Mutations in a minibinder designed against a PAS domain S-box protein

The target was a PAS domain S-box protein from Paenibacillus cremeus, of which the sequence used may represent a single domain. Its binding site combined an N-terminal helical region with β-strands and neighbouring helices and loops.

Target sequence: MSMTEFNLDTSLLFEALEQSQALIVFDPQGNIRWANHNFSKVVGYSTQDLQNMHHRQLCHSSFSTSEEYVIFWENLRNGIAFHDKVQRITKSRQPIWLEASTHL

Starting binder, 70 residues: SVSFEDFGLIPVIIEDDDDEIISVDFERPLGASNVSREEIEEIIRLFREFAKNEPEEFRDLLKRLKELYQ

Predicted starting complex, target first:
Amino acid sequence: MSMTEFNLDTSLLFEALEQSQALIVFDPQGNIRWANHNFSKVVGYSTQDLQNMHHRQLCHSSFSTSEEYVIFWENLRNGIAFHDKVQRITKSRQPIWLEASTHL
Amino acid sequence: SVSFEDFGLIPVIIEDDDDEIISVDFERPLGASNVSREEIEEIIRLFREFAKNEPEEFRDLLKRLKELYQ
């Protein structure tokens, strides 16, 4: 990969990340390691609270207690392609529908 | 109040205890798309290529984003 092509790819990628304005990082077991302020505002948990939480706490309990949830995390850890609508639940119990895209 | 419609992509990163990047994925709000699906898929492809081929540069970018978006 040339430096010129790398710079073009990096520039487009950087703009996309700046437009996202929300970011979350997990460990492989689903514990939240870090989230930015904008993610915190949307889900209604403080950043300090989020860092003590697990991904399942942002999900509807019917999903987070299911076999599908275990498989979801196994696929995510292994980078297996996944594309579907997913639901997240805020502290105030408002559903947020997202489109998840994983490509190999 | 703030809605996810005000945000585009949401990078979802998985790191191990040694800060090694295990997985990179993206989520986005349904109905909040100022960008075509083709553009989103291209951005995801570029992001994964960058993380795969330039892991230290990606880690530096992520570190900067964490500091910038505090």
């Amino acid at each position: 990969m040339s430096m010129t092509e790398f710079n073009l790819d990096t520039s487009l990628l950087f703009e996309a990340l700046e437009q996202s304005q929300a970011l979350i990082v997990f460990d492989p077991q689903g514990n939240i390691r870090w989230a930015n302020h904008n993610f915190s505002k949307v889900v209604g948990y403080s950043t300090q609270d989020l860092q003590n939480m697990h991904h399942r706490q942002l999900c509807h309990s019917s999903f987070s207690t299911s076999e599908e949830y275990v498989i979801f995390w196994e696929n995510l850890r292994n980078g297996i392609a996944f594309h579907d609508k997913v639901q997240r639940i805020t502290k105030s119990r408002q559903p947020i529908w997202l489109e998840a895209s994983t490509h190999l | 109040s703030v809605s996810f419609e005000d945000f585009g992509l949401i990078p979802v990163i998985i790191e191990d205890d040694d800060d090694e990047i295990i997985s990179v994925d993206f989520e986005r709000p349904l109905g909040a798309s100022n960008v075509s699906r083709e553009e989103i898929e291209e951005i995801i492809r570029l992001f994964r290529e960058f993380a795969k081929n330039e892991p230290e540069e990606f880690r530096d970018l992520l570190k900067r984003l964490k500091e910038l978006y505090q």

In the starting complex, the binder's first strand paired with target I24 and F26, and its second strand and the following loop paired with target W97, E99 and S101. Its two helices lay against target residues including F6, L13, F14 and L17. All structures and binding outcomes described here were computed, and none was measured. Each variant was made from, and compared with, the best design at that point, termed the reference.

1. For V12I with E15V, predicted binding to the target was higher. In the first strand, binder I12 lay against target F26 as valine had. Binder V15 kept the backbone hydrogen bond to target F26 and the contact with V25, but exchanged a salt bridge and a hydrogen bond with target R33 for packing against it. A β-branched, nonpolar residue may suit this strand position, although neither mutation was tested alone. Both were carried forward.

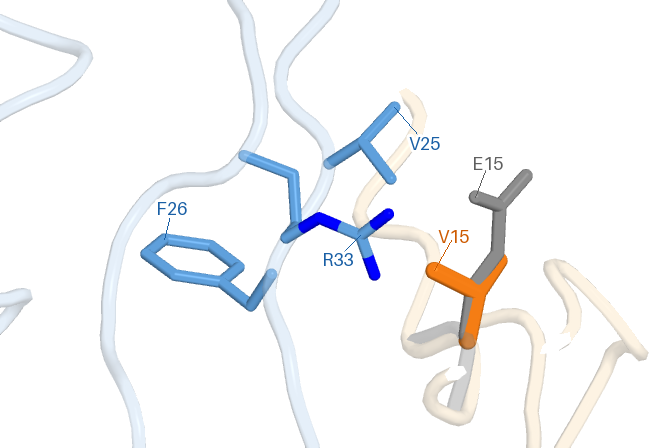
Binder E15V with target V25, F26 and R33; in close-ups the old side chain is gray, the new one orange and target residues blue. In every panel, a dashed line is a polar contact in that particular model; only those that persist from model to model count as bonds in the text.

2. In simulations of the complex, the L62K variant was predicted to bind less favorably than the reference. Binder L62, in the second helix, had only grazed target L23 and W34. Lysine packed against W34, but binder F50 and L61 lost contact with target L13 and L17, respectively. A charge was probably poorly accommodated among these nonpolar groups.

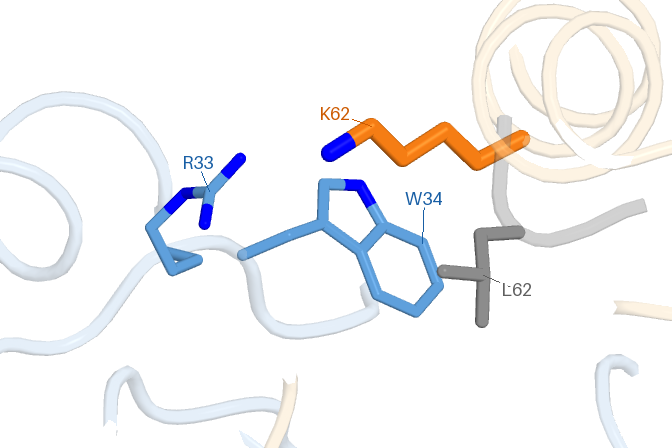
Binder L62K near target R33 and W34, with the old binder overlaid on the new pose.

3. The next variant modelled was R48Y with N53K, and it appeared to impair binding. Binder R48, in the first helix, had packed against target H103 and hydrogen-bonded to it, whereas tyrosine found no lasting partner. Binder position 53 made no stable target contact with either side chain. The lost H103 interactions may have contributed, but the two mutations were not separated.

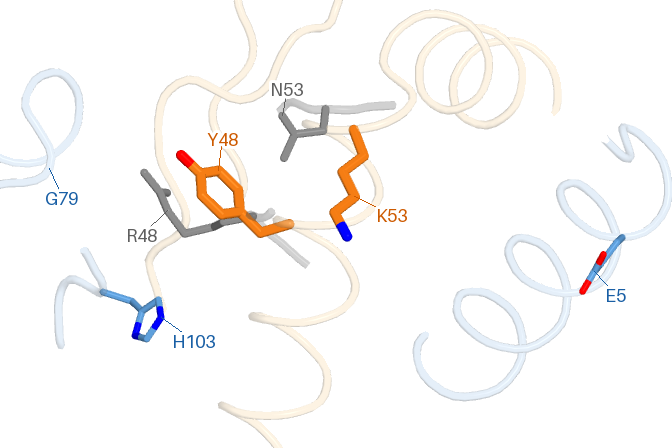
Binder R48Y and N53K with target E5, G79 and H103.

4. Swapped into the reference, L9M and L46M were predicted to weaken binding. The backbone hydrogen bond from binder position 9, in the first strand, moved from target S20 to Q21, and binder M46 reached target F6 from the first helix. Meanwhile, binder R48 released target H103 and binder L61 left target L17. The new methionine contact apparently did not compensate for the wider rearrangement.

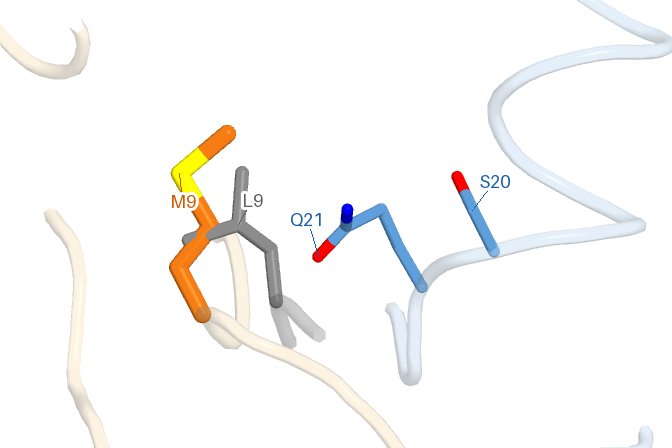
Binder L9M with target S20 and Q21.

5. With I22F and L30M, predicted binding suffered greatly. Binder I22, in the second strand, had rested on target P28, while loop residue L30 lay among target K85, W97, L98 and E99. The variant could not be placed reliably on the target, so its contacts were unknown. Both mutations preserved hydrophobicity, suggesting that size or shape mattered at one or both positions.

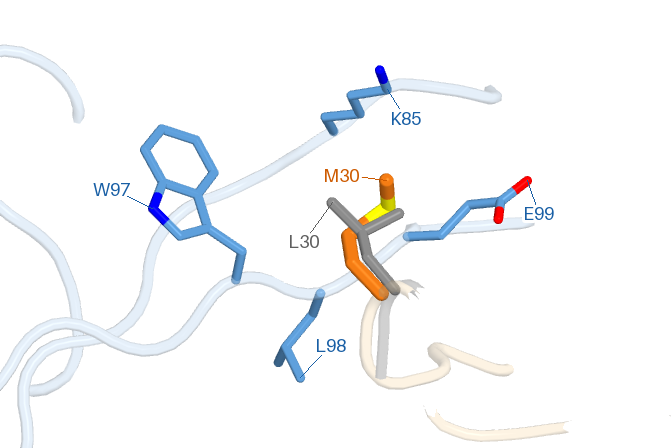
Binder L30M with target K85, W97, L98 and E99.

6. For F4Y, computed binding was lower. Binder F4, in the N-terminal loop, had occupied a nonpolar patch formed by target V42, I96 and L98. Burying the added hydroxyl there could carry a desolvation cost, but the variant's pose was too uncertain to confirm this.

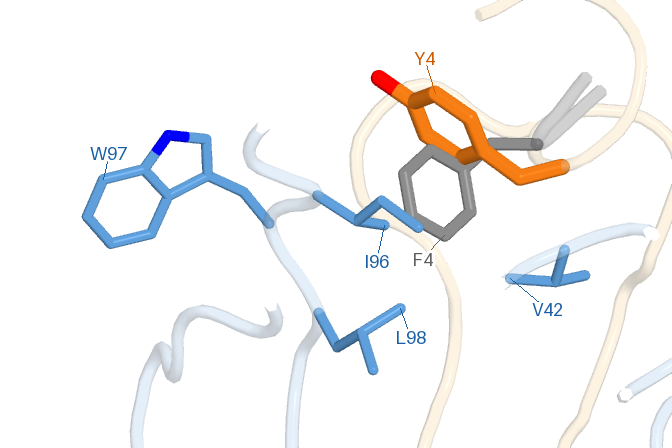
Binder F4Y with target V42, I96, W97 and L98.

7. In simulations, the I14T variant was computed to bind far less favorably than the reference. From the first strand, binder I14 had contacted target P28, W73, L76 and R77. No dependable arrangement emerged with threonine. Because threonine retains β-branching but is smaller and polar, the result suggested a need for hydrophobic bulk in this pocket.

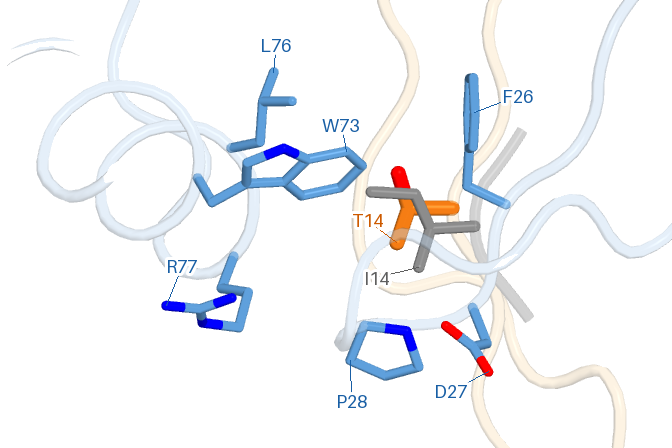
Binder I14T with target P28, W73, L76 and R77.

8. The mutation modelled next was D25Y, and it appeared to leave binding about the same. In the second strand, tyrosine kept the aspartate's contacts with target L76 and T102 and added target F82 and A100. However, binder R37 lost its salt bridge to target E99, and binder R48 lost its hold on target H103. Gains and losses may have cancelled, and the mutation was not retained.

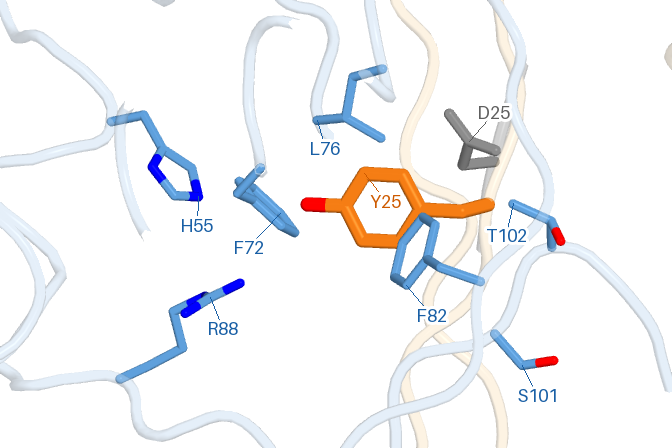
Binder D25Y with surrounding target residues, including L76, F82 and T102.

9. Introduced into the reference, E49I did not appreciably alter predicted binding. Neither glutamate nor isoleucine at this first-helix position engaged the target consistently, which fitted the neutral result. Elsewhere, binder L30 gained a backbone hydrogen bond to target W97 while some contacts with target E99 and H103 lapsed. The reference was unchanged.

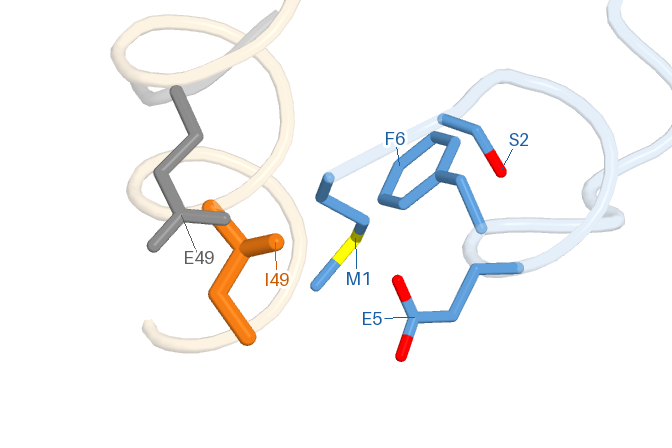
Binder E49I with target M1, S2, E5 and F6.

10. In the case of L65F, predicted binding improved. Binder L65, in the second helix, had contacted target F14, L17 and E18. Phenylalanine kept these and extended to target L23 and W34, so the larger ring probably filled this largely nonpolar surface better. Nearby, binder R64 gained a hydrogen bond to target S11, and binder L68 and Y69 met target F14 and W34, respectively. Binder R48 lost its contacts with target H103, suggesting that they were dispensable. L65F was carried forward.

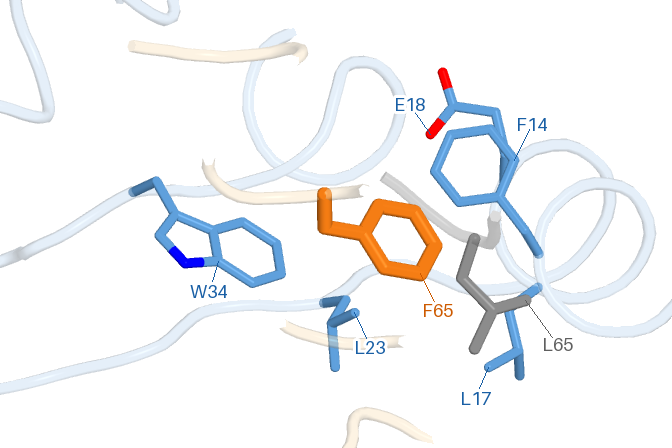
Binder L65F with target F14, L17, E18, L23 and W34, the old binder being overlaid on the new pose.

11. For I13V, predicted binding was lower. Valine preserved the first strand's backbone hydrogen bonds with target I24 and F26 and its packing against target V25, although binder Y69 lost target W34. Removing a methylene group may have loosened the fit, but the contacts at the mutated position did not explain the result.

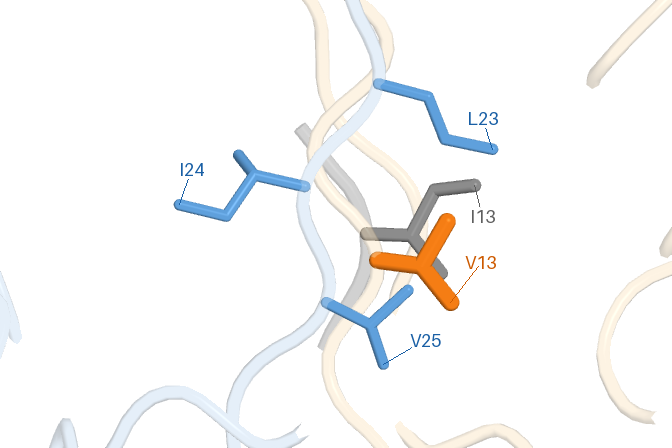
Binder I13V with target L23, I24 and V25.

12. In the simulated complex, the R28N variant was predicted to bind much less favorably than the reference. Binder R28, in the second strand, had paired through its backbone with target E99. Asparagine could in principle do the same, yet no well-defined binding mode was found. Its lower strand propensity or shorter side chain may have undermined the pairing.

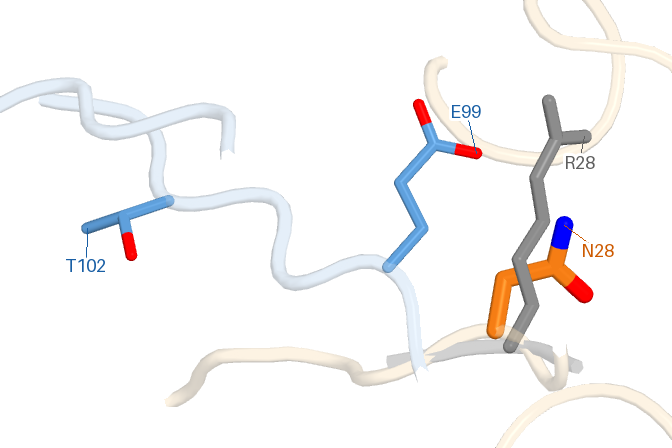
Binder R28N with target E99 and T102.

13. When I44Q was modelled, it appeared to impair binding. Binder I44, in the first helix, had lain at the fringe of target S101 and L104, and glutamine only brushed S101. Farther away, binder L68 lost target F14. The marginal direct contacts explained little; a polar residue may instead have disturbed the packing of the binder's own helix.

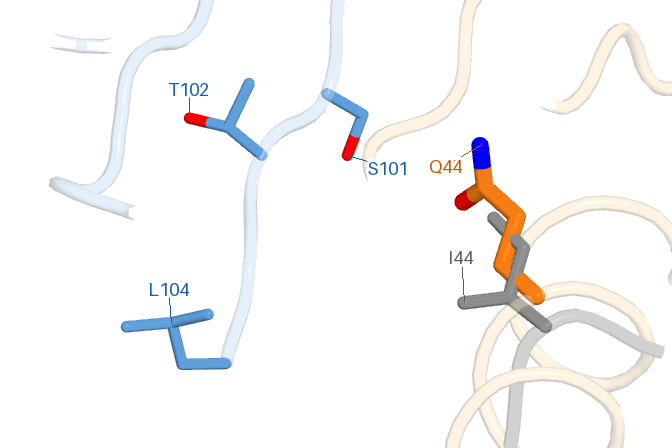
Binder I44Q with target S101, T102 and L104.

14. Placed together in the reference, R28K and L30I reduced predicted binding. Binder K28 maintained the backbone pairing with target E99. In the adjoining loop, binder I30 kept the hydrogen bond to target W97 and the packing with target K85, W97, L98 and E99. Binder Y69 lost target W34, but the unchanged local contacts offered no explanation, and neither mutation could be singled out.

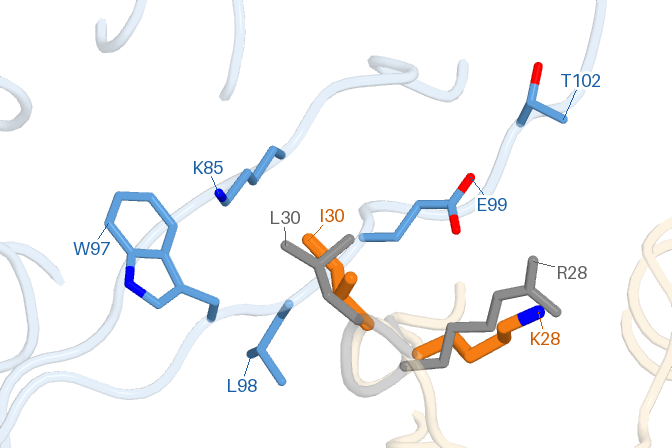
Binder R28K and L30I with target K85, W97, L98, E99 and T102.

15. With V2A and I13N, computed binding suffered severely. Binder V2, in the N-terminal loop, had only skimmed target K41 and V42, whereas binder I13 sat within the strand pairing and against target V25. The variant had no trustworthy pose. A polar residue with low strand propensity at position 13 was the likelier cause, given the earlier sensitivity to valine, but a contribution from V2A could not be excluded.

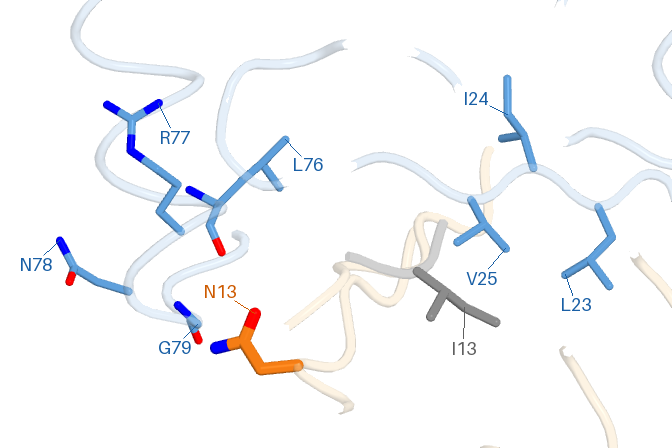
Binder I13N with target residues including L23, I24 and V25, the variant being overlaid on the earlier design's pose.

16. For P29I, predicted binding was much higher. Binder P29, at the end of the second strand, had made only glancing contact with target W97 and L98, whereas isoleucine packed against target V42 and L98. The binder's N-terminal loop also shifted: its F4 left target A22, F39 and V42 for target L13 and A16, and its V2 reached target A16. Isoleucine probably both covered the nonpolar patch and suited the strand better than proline, which lacks a backbone NH. P29I was carried forward.

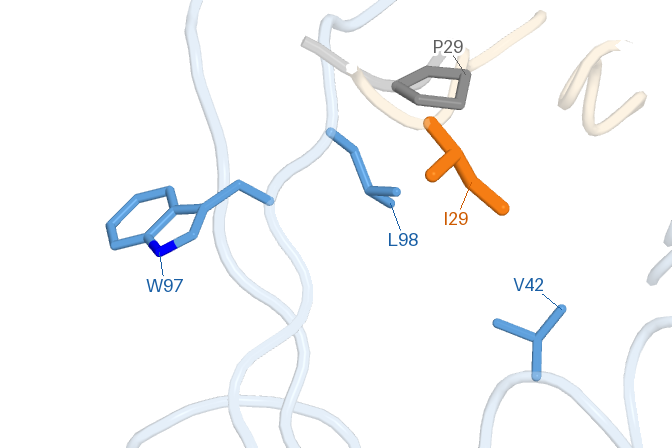
Binder P29I with target V42, W97 and L98.

17. In simulations, the variant carrying E54N and E57K was predicted to bind far less favorably than the reference. Binder E54, in the loop between the helices, had lain against target M3 and N7, and binder E57, in the second helix, against N7. Neither replacement maintained a target contact, and binder V2 and E41 lost target A16 and L104, respectively. The glutamates may have helped seat the target's first helix, since negative charge is generally favorable near a helix N-terminus, but their separate roles were unresolved.

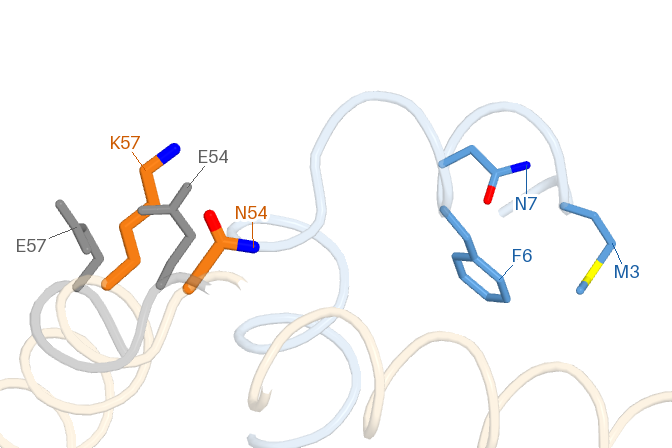
Binder E54N and E57K with target M3, F6 and N7.

The best design overall was variant 16, which carried V12I, E15V, P29I and L65F and was predicted to bind far better than the starting binder.

Final binder: SVSFEDFGLIPIIIVDDDDEIISVDFERILGASNVSREEIEEIIRLFREFAKNEPEEFRDLLKRFKELYQ

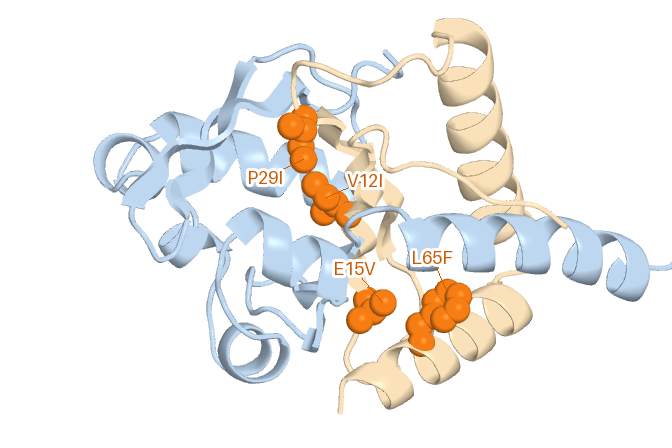
The whole final complex, with the target pale blue, the binder pale orange and side chains that differ from the start as orange spheres.

The predictions favored a binder that paired its backbone with two target segments, I24 to F26 and W97 to S101, and supported that pairing with nonpolar, mostly β-branched side chains. In the binder's first strand, this meant isoleucine at position 13 and at position 14, which faced target P28, W73 and L76; binder I12 and V15 were favored as a pair. In and after the second strand, the preferred residues were R28, I29 against target V42 and L98, and L30, although L30 was varied only alongside other mutations.

On the helical side, the predictions favored an aromatic ring at binder position 65 against target F14 and W34, nonpolar residues at binder positions 44 and 62, and retention of the binder's E54 and E57 pair near target M3 and N7. They disfavored added polarity at binder positions 4, 14, 44 and 62, a shorter side chain at 13, and asparagine at 28. Hydrophobic substitution alone was not enough: tyrosine at binder position 25 and isoleucine at the noncontacting position 49 brought no predicted gain.